A methionine begins the target, a bacterial BrnT family toxin, and sits on a short strand that the starting antibody Fv meets backbone to backbone. Neighbouring helices and loops complete the site. Nothing here has been measured: every structure and every effect on binding comes from a computational model.

Target sequence: MEVEFDEVKRQQNIDKHGIDLLYGALIFDGLTVEAPDTRNDYGEDRIVAIGFVDDLCIVTVYVQRGSVIRLISTRKGGRRDRRKYEEAISRRGAGA

Starting Fv: VH: EVQLVQSGAEVKKPGESLKISCKGSGYNFTKYFIGWVRQMPGKGLEWMGMIYPRISLKYYSEKFKVQVTISADKSISTAYLQWSSLKASDTAMYYCARAPLENFELLDYWGQGTLVTVSS VL: DIVMTQTPLSLSVTPGQPASISCRSSQSLDNKKIPTRLHWYLQKPGQSPQLLIYEVSNRASGVPDRFSGSGSGTDFTLKISRVEAEDVGVYYCMQSLESPPTFGQGTKVEIK

Predicted starting complex, target first:
Amino acid sequence: MEVEFDEVKRQQNIDKHGIDLLYGALIFDGLTVEAPDTRNDYGEDRIVAIGFVDDLCIVTVYVQRGSVIRLISTRKGGRRDRRKYEEAISRRGAGA
Amino acid sequence: EVQLVQSGAEVKKPGESLKISCKGSGYNFTKYFIGWVRQMPGKGLEWMGMIYPRISLKYYSEKFKVQVTISADKSISTAYLQWSSLKASDTAMYYCARAPLENFELLDYWGQGTLVTVSS
Amino acid sequence: DIVMTQTPLSLSVTPGQPASISCRSSQSLDNKKIPTRLHWYLQKPGQSPQLLIYEVSNRASGVPDRFSGSGSGTDFTLKISRVEAEDVGVYYCMQSLESPPTFGQGTKVEIK
């Protein structure tokens, strides 16, 4: 997978969250819980993904552009994010 | 002991393809980035791009994005740098180096280098 | 791109004397949330670069304590308290805050 980002957004993410946007792409090594980002009309199809890097819950916002992933923001997930992930994974297992 | 061992020197003609390799050992290859750095004859160092082999996550310097392809085969702990059509201006030493997850551009251990010479 | 400027470009030092290398970035490398991403490498004659100092002042494994780094903002310094024969080579500073990461042009250190 190839990634890209806006350097200004990468710096803003470090300033705000202390996290490099590229670190947020590491969640795609495992299962992610994803949903469309409908908080605003961004003029593009943003996706919010909850996943993990080792034991750290991470929330990454991205746009899929063909085979390239454009990273928008990355933050540590909180208790609510972890619950969303756990509930979604549990529902998938229950559907088996 | 952490080691990065690169493939041997190459002498090529313009227009030929080339794929050079970087094999990591002494650490968990899938837990680190591998970056590539160019050093043109008598010049300094230029960062080219990197790969996280576990998921083949790639990121390139804009200068090199269309000139080279970075890839990896995690099953043999090896990263690659590849040209589809070499130019004389590609004559340089090429290094691979390892980087940690939290600072993927901090190059902590380096390979010995692969000299690529492109001449008519 | 962040331009990294080293001074001097060449340094000739009597064995046992101190040496100092300056690195200036075209914009501040400071950040409140992460360690400052300014690093130093040494390329000895005929060898690949090796990490010397990371994040301004931390010595890499196996690096003697005669090497020290300091600085903040746009101005950084590498010091060698007593230069030895094995310290000859080209020293590079490098920033890894903004992409692409960029190196200084190098400082060649020689023994006179």

Numbering runs sequentially along each chain, without an antibody scheme. Binder residues are marked VH or VL, and unmarked residues belong to the target.

VH K58T, in CDR-H2, leaves predicted binding about the same. Lysine and threonine both make main-chain hydrogen bonds to Met1 and Val3, a pairing that probably depends little on the side chain. The starting Fv remains the working design.

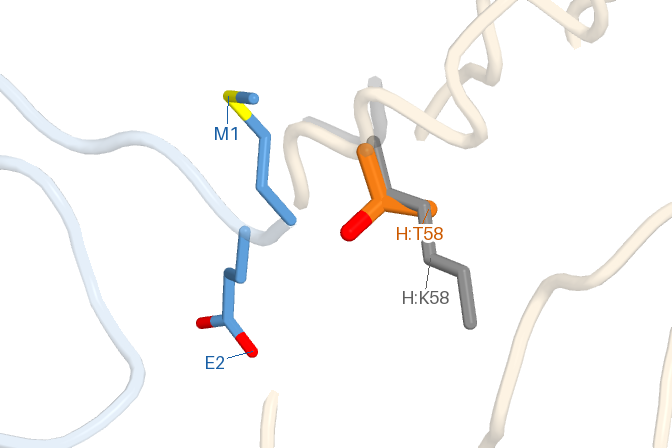
VH K58T near target Met1 and Glu2, with the old side chain gray, the new one orange and target residues blue. In every panel, a dashed line is a polar contact in that particular model; a bond that most other predictions lack is treated as absent in the text.

VL I34L, in CDR-L1, is predicted to bind about as well as the working design. Leucine still rests on Ile14 but leaves Gly18, and VL Asn31 loses its hydrogen bond to Asp15. Those contacts appear dispensable, but the substitution is not kept.

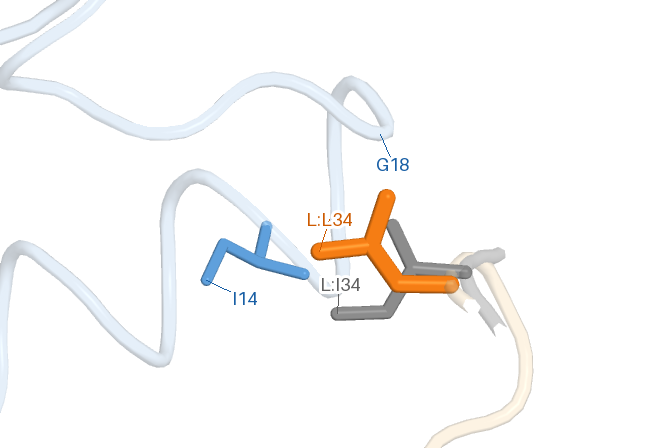
VL I34L beside target Ile14 and Gly18.

VH I55V with VH Y59G gives a poorer predicted binder. In CDR-H2, valine keeps Met1 and Asp29 but no longer reaches Phe28, while glycine gives up the tyrosine's packing against Val3, Phe5 and Leu22. The backbone bonds from VH Ser56 and VH Lys58 also disappear, suggesting that side-chain packing holds the strand pairing in place.

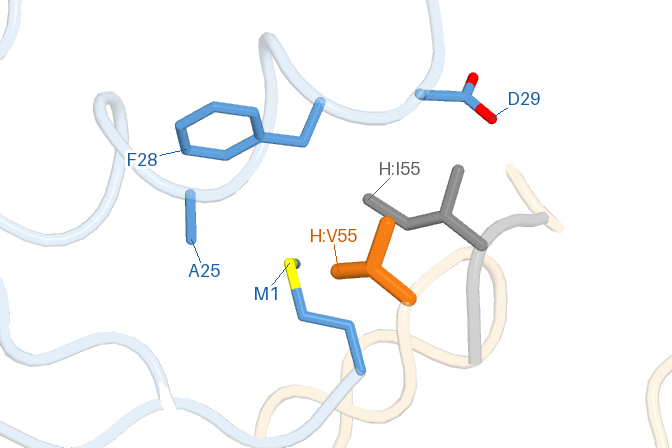
VH I55V among target Met1, Ala25, Phe28 and Asp29.

The variant with VH L57N and VL I34R is predicted to bind far worse. The original leucine lies against Met1, Val3 and Ala25, and the isoleucine against Ile14 and Gly18. Polar replacements plausibly suit neither patch, but the variant cannot be placed reliably on the target, so its contacts are unknown.

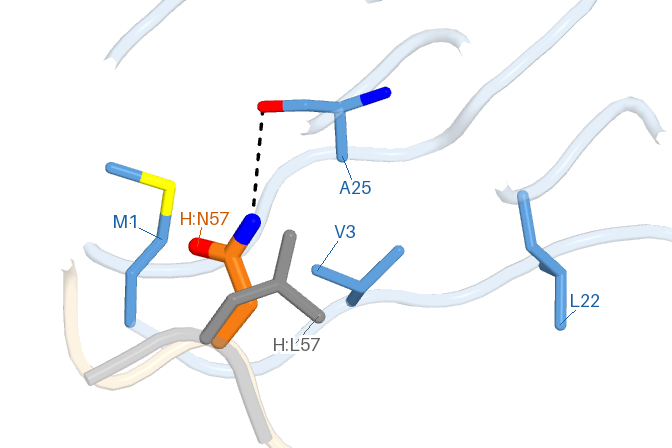
VH L57N with target Met1, Val3, Leu22 and Ala25.

Combining VH Y59R with VH L101Y makes little difference to predicted binding. Arginine retains Phe5 but drops Val3 and Leu22. In CDR-H3, the new tyrosine keeps Leu26, adds Tyr23 and Val53, and hydrogen-bonds to Asp54. A gain may offset a loss, and neither substitution is adopted.

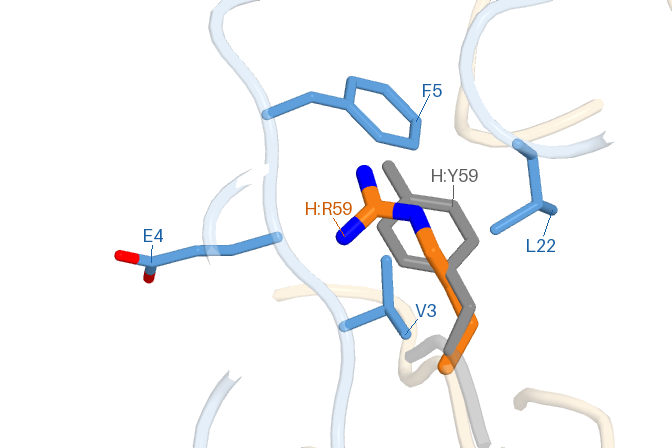
VH Y59R near target Val3, Phe5 and Leu22.

VH I55Y plus VH F104Y is predicted to bind worse. Both tyrosines preserve the earlier packing. VH Tyr55 adds a hydrogen bond to the Ala25 backbone, and VH Tyr104, in CDR-H3, bonds to Arg10 and Asp20. The contacts do not explain the decline.

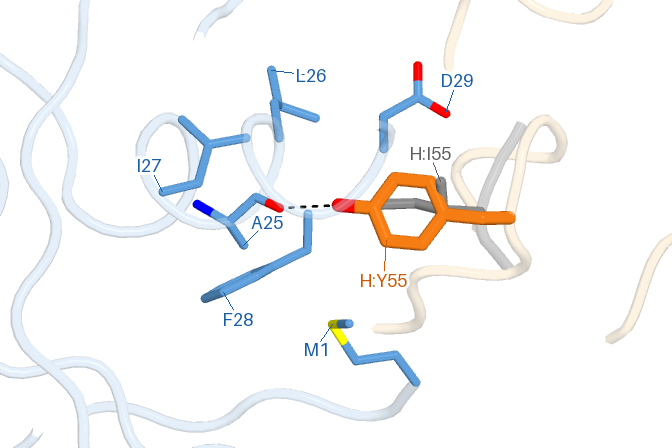
VH I55Y among target Met1, Ala25, Phe28 and Asp29.

VH R54S with VL S99T gives a better predicted binder. In CDR-H2, serine replaces the salt bridge to Asp29 with a hydrogen bond, and VH Tyr52 now touches and hydrogen-bonds to that aspartate too, perhaps because it has more room. In CDR-L3, threonine keeps the Phe5 contact and backbone bond to Glu7 while adding a hydrogen bond to Arg10. VL Lys33 also gains a bond to the Asp15 backbone. Either substitution could be responsible, and both enter the working design.

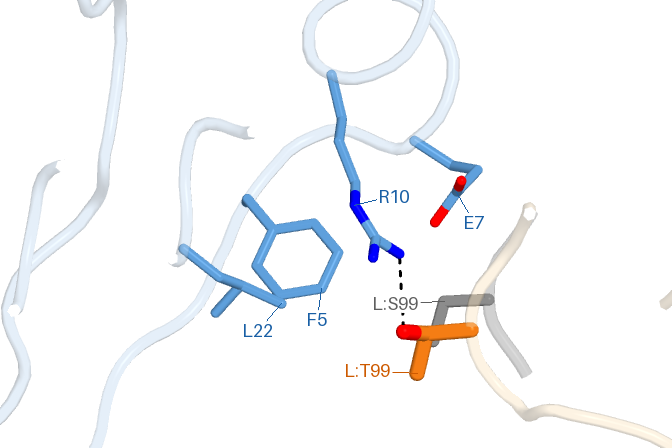
VL S99T beside target Phe5, Glu7, Arg10 and Leu22.

With VH S54Y and VH L57F, the Fv becomes a much poorer predicted binder. Tyrosine lies against Asp29 without serine's hydrogen bond. Phenylalanine keeps Val3 and Ala25 but trades Met1 for Leu22 and Leu26. VH Tyr52 loses its packing on Asp29, VH Tyr59 leaves Val3, and a salt bridge from VH Lys65 to Glu2 breaks, so the extra bulk may unsettle CDR-H2.

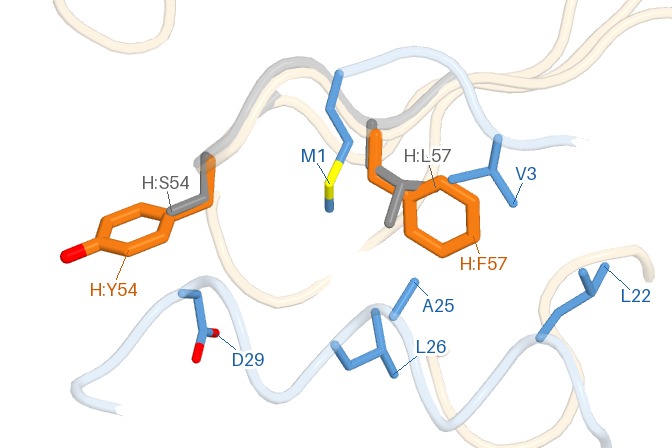
VH L57F and VH S54Y with target Met1, Val3, Leu22, Ala25, Leu26 and Asp29.

VH F104I is predicted to bind better. Phenylalanine touches Asp20, Leu22 and Tyr23 in the working design, whereas isoleucine touches only Leu22 and Tyr23. VH Leu101 gains Tyr23 and VH Lys31 forms a salt bridge with Asp54, although VH Lys65 loses its bridge to Glu2. A smaller aliphatic group may fit this helix without crowding the charged Asp20. The substitution joins the working design.

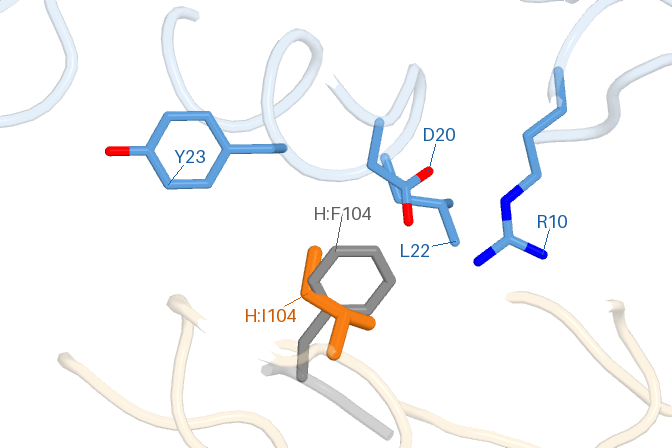
VH F104I near target Arg10, Asp20, Leu22 and Tyr23.

Pairing VH S54K with VL E98Q yields a poorer predicted binder. Lysine makes a salt bridge to Asp29, and glutamine removes a like-charge approach to Glu7 while still touching Glu7 and Gln11. Both look helpful electrostatically, yet VH Tyr52 lets go of Asp29 and VH Leu101 of Tyr23, which may cost more.

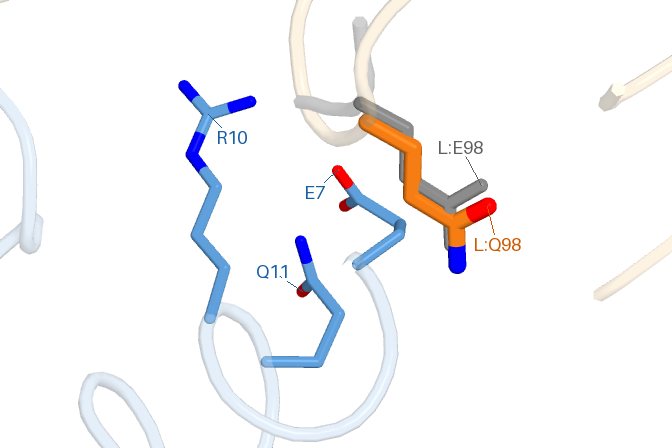
VL E98Q beside target Glu7, Arg10 and Gln11.

VH L101I together with VL R37Q is predicted to bind no better or worse. Isoleucine covers Tyr23 and Leu26 as leucine does. In CDR-L1, glutamine gives up both the salt bridge to Asp20 and the likely repulsion from Arg10, and elsewhere VH Tyr52 leaves Asp29. The working design is unchanged.

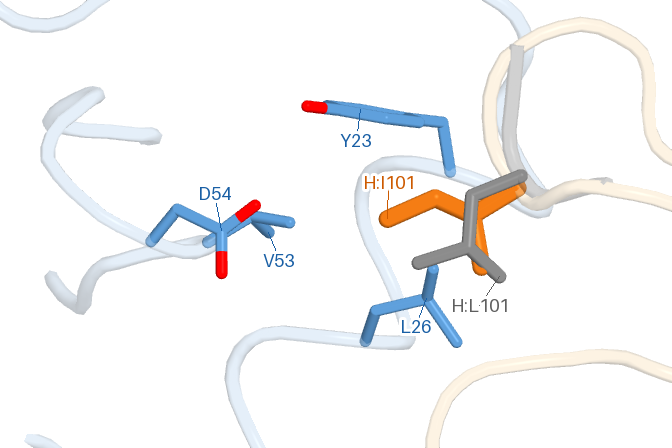
VH L101I among target Tyr23, Leu26, Val53 and Asp54.

VH K58T, now made on the updated working design, is an equally good predicted binder. Threonine lacks lysine's contact with Glu2 but keeps the main-chain bonds to Met1 and Val3, again suggesting that the backbone matters most here. Lysine stays.

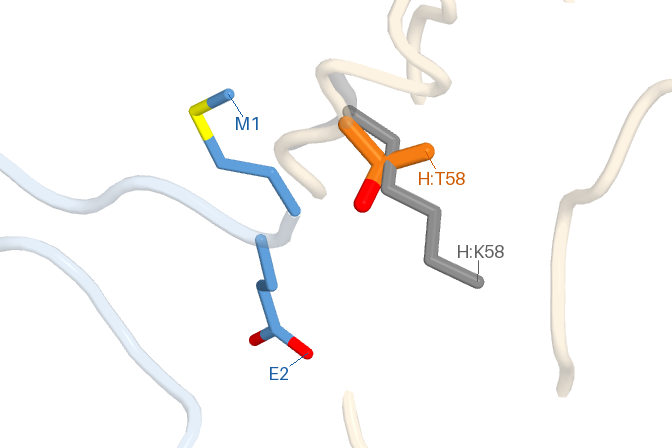
VH K58T next to target Met1 and Glu2.

On its own, VL R37Q is predicted to bind worse. Glutamine makes no lasting contact, VH Lys31 loses Asp54, and VH Leu101 loses Tyr23. Arginine's bridge to Asp20 seems worth its closeness to Arg10 in this setting. The same substitution is tolerated alongside VH L101I, where the Tyr23 contact survives, so its cost appears to depend on context.

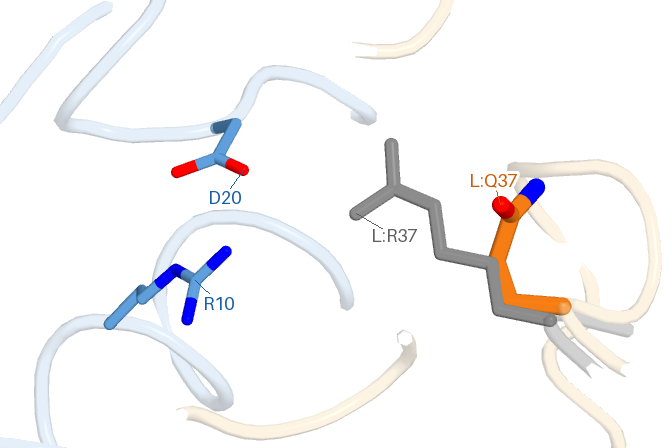
VL R37Q with target Arg10 and Asp20.

VH I55N makes a far poorer predicted binder. Asparagine stays against Asp29 but abandons Met1 and Phe28, and VH Tyr52 loses its hydrogen bond to Asp29. As the only substitution, it ties the effect to this position. An amide of similar size is probably no replacement for hydrocarbon against methionine and phenylalanine.

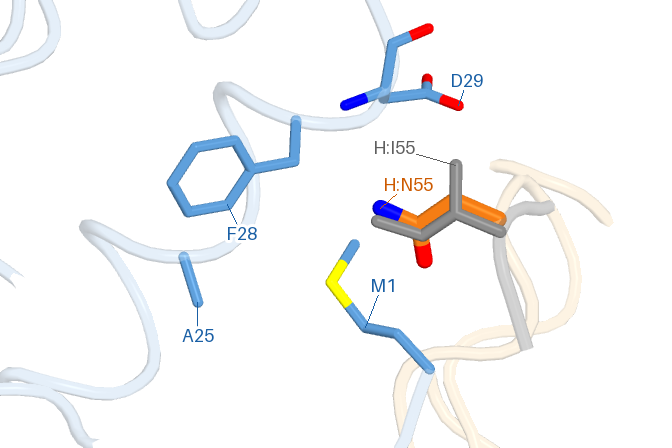
VH I55N among target Met1, Ala25, Phe28 and Asp29.

The variant carrying VH Y52E and VH S54R is predicted to bind much worse. Arginine restores the salt bridge to Asp29, but glutamate keeps only Leu26 of the tyrosine's partners. Losing the ring and its hydrogen bond while bringing an acid near Asp29 is a plausible cause, though the two effects cannot be separated.

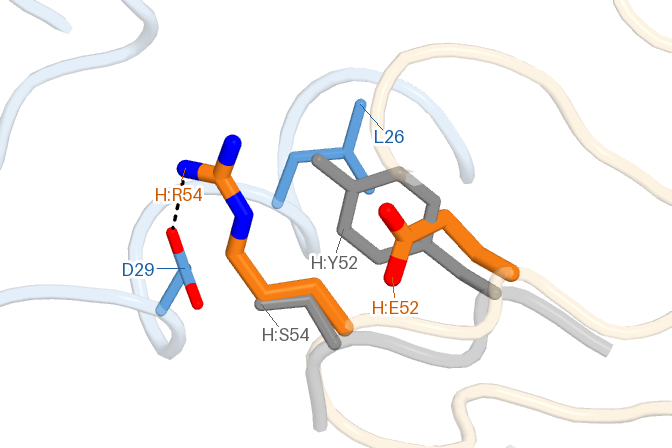
VH Y52E and VH S54R beside target Leu26 and Asp29.

From VH I55K and VH Y59V comes a much poorer predicted binder. Lysine touches Asp29 and makes a backbone hydrogen bond with it, but loses Met1 and Phe28. Valine only grazes Phe5 and Leu22 and misses Val3. Both hydrophobic patches are thinned, other nearby contacts lapse, and a regained bridge from VH Lys65 to Glu2 evidently cannot compensate.

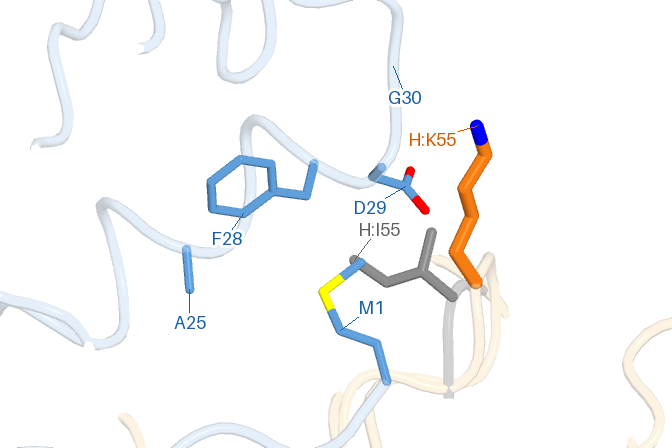
VH I55K near target Met1, Ala25, Phe28 and Asp29.

VH Y59F with VL E98R is predicted to bind far worse. Although it lacks only a hydroxyl, phenylalanine loses Val3 and Phe5 and retains just Leu22. Arginine touches Glu7 without forming a salt bridge and leaves Gln11, while VH Leu101 slips off Tyr23. The lost packing may explain the result, but either substitution could be responsible.

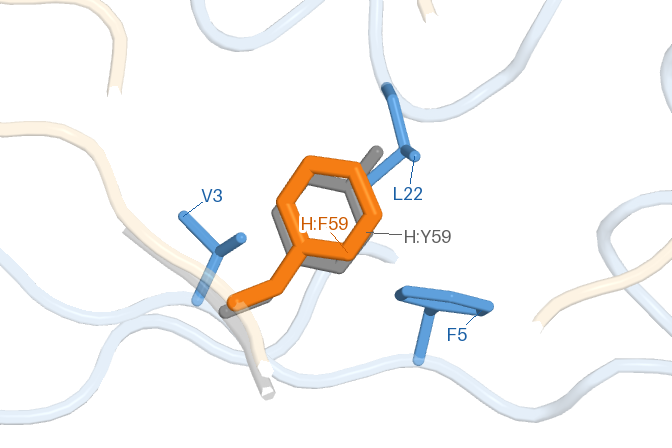
VH Y59F with target Val3, Phe5 and Leu22.

VH L101E leaves predicted binding essentially unchanged. Glutamate still lies across Tyr23 and Leu26, presumably through its methylene groups. Neither its nearness to the acidic Asp54 nor the loss of the VH Tyr52 hydrogen bond to Asp29 has a clear net cost. Leucine is retained.

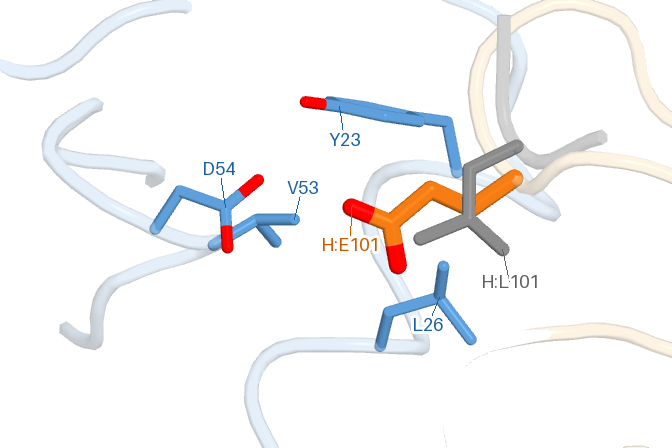
VH L101E among target Tyr23, Leu26, Val53 and Asp54.

The best design overall carries VH R54S, VH F104I and VL S99T. It is a better predicted binder than the starting Fv, and its interface is modelled with confidence.

Final Fv: VH: EVQLVQSGAEVKKPGESLKISCKGSGYNFTKYFIGWVRQMPGKGLEWMGMIYPSISLKYYSEKFKVQVTISADKSISTAYLQWSSLKASDTAMYYCARAPLENIELLDYWGQGTLVTVSS VL: DIVMTQTPLSLSVTPGQPASISCRSSQSLDNKKIPTRLHWYLQKPGQSPQLLIYEVSNRASGVPDRFSGSGSGTDFTLKISRVEAEDVGVYYCMQSLETPPTFGQGTKVEIK

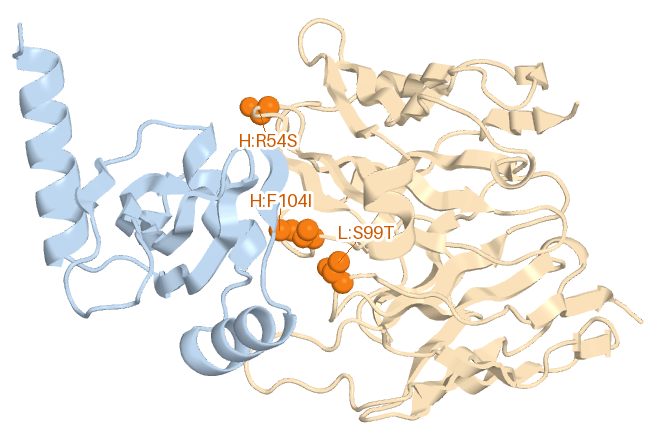
The whole final complex, with the target pale blue, the binder pale orange and side chains that differ from the start as orange spheres.

The predictions favor a binder whose CDR-H2 pairs its backbone with Met1 and Val3 and surrounds that pairing with well-fitted hydrophobic side chains. VH Ile55, against Met1 and Phe28, has the clearest support. VH Leu57 and VH Tyr59 also look worth keeping, although they change only in paired variants, and every replacement of VH Tyr59 that weakens the Phe5 contact accompanies poorer predicted binding. At Asp29, the favored arrangement is a small hydrogen-bonding VH Ser54 beside the aromatic VH Tyr52.

Elsewhere, the predictions prefer aliphatic VH Ile104 on Leu22 and Tyr23 and, in this setting, positively charged VL Arg37 at Asp20. VL Thr99 reaches Arg10, though its benefit cannot be separated from that of VH Ser54. VH positions 58 and 101 and VL position 34 allow some latitude. The changes to avoid are polar or oversized residues in the hydrophobic core of CDR-H2, an acid in place of VH Tyr52, and apparent charge improvements that come at the expense of packing.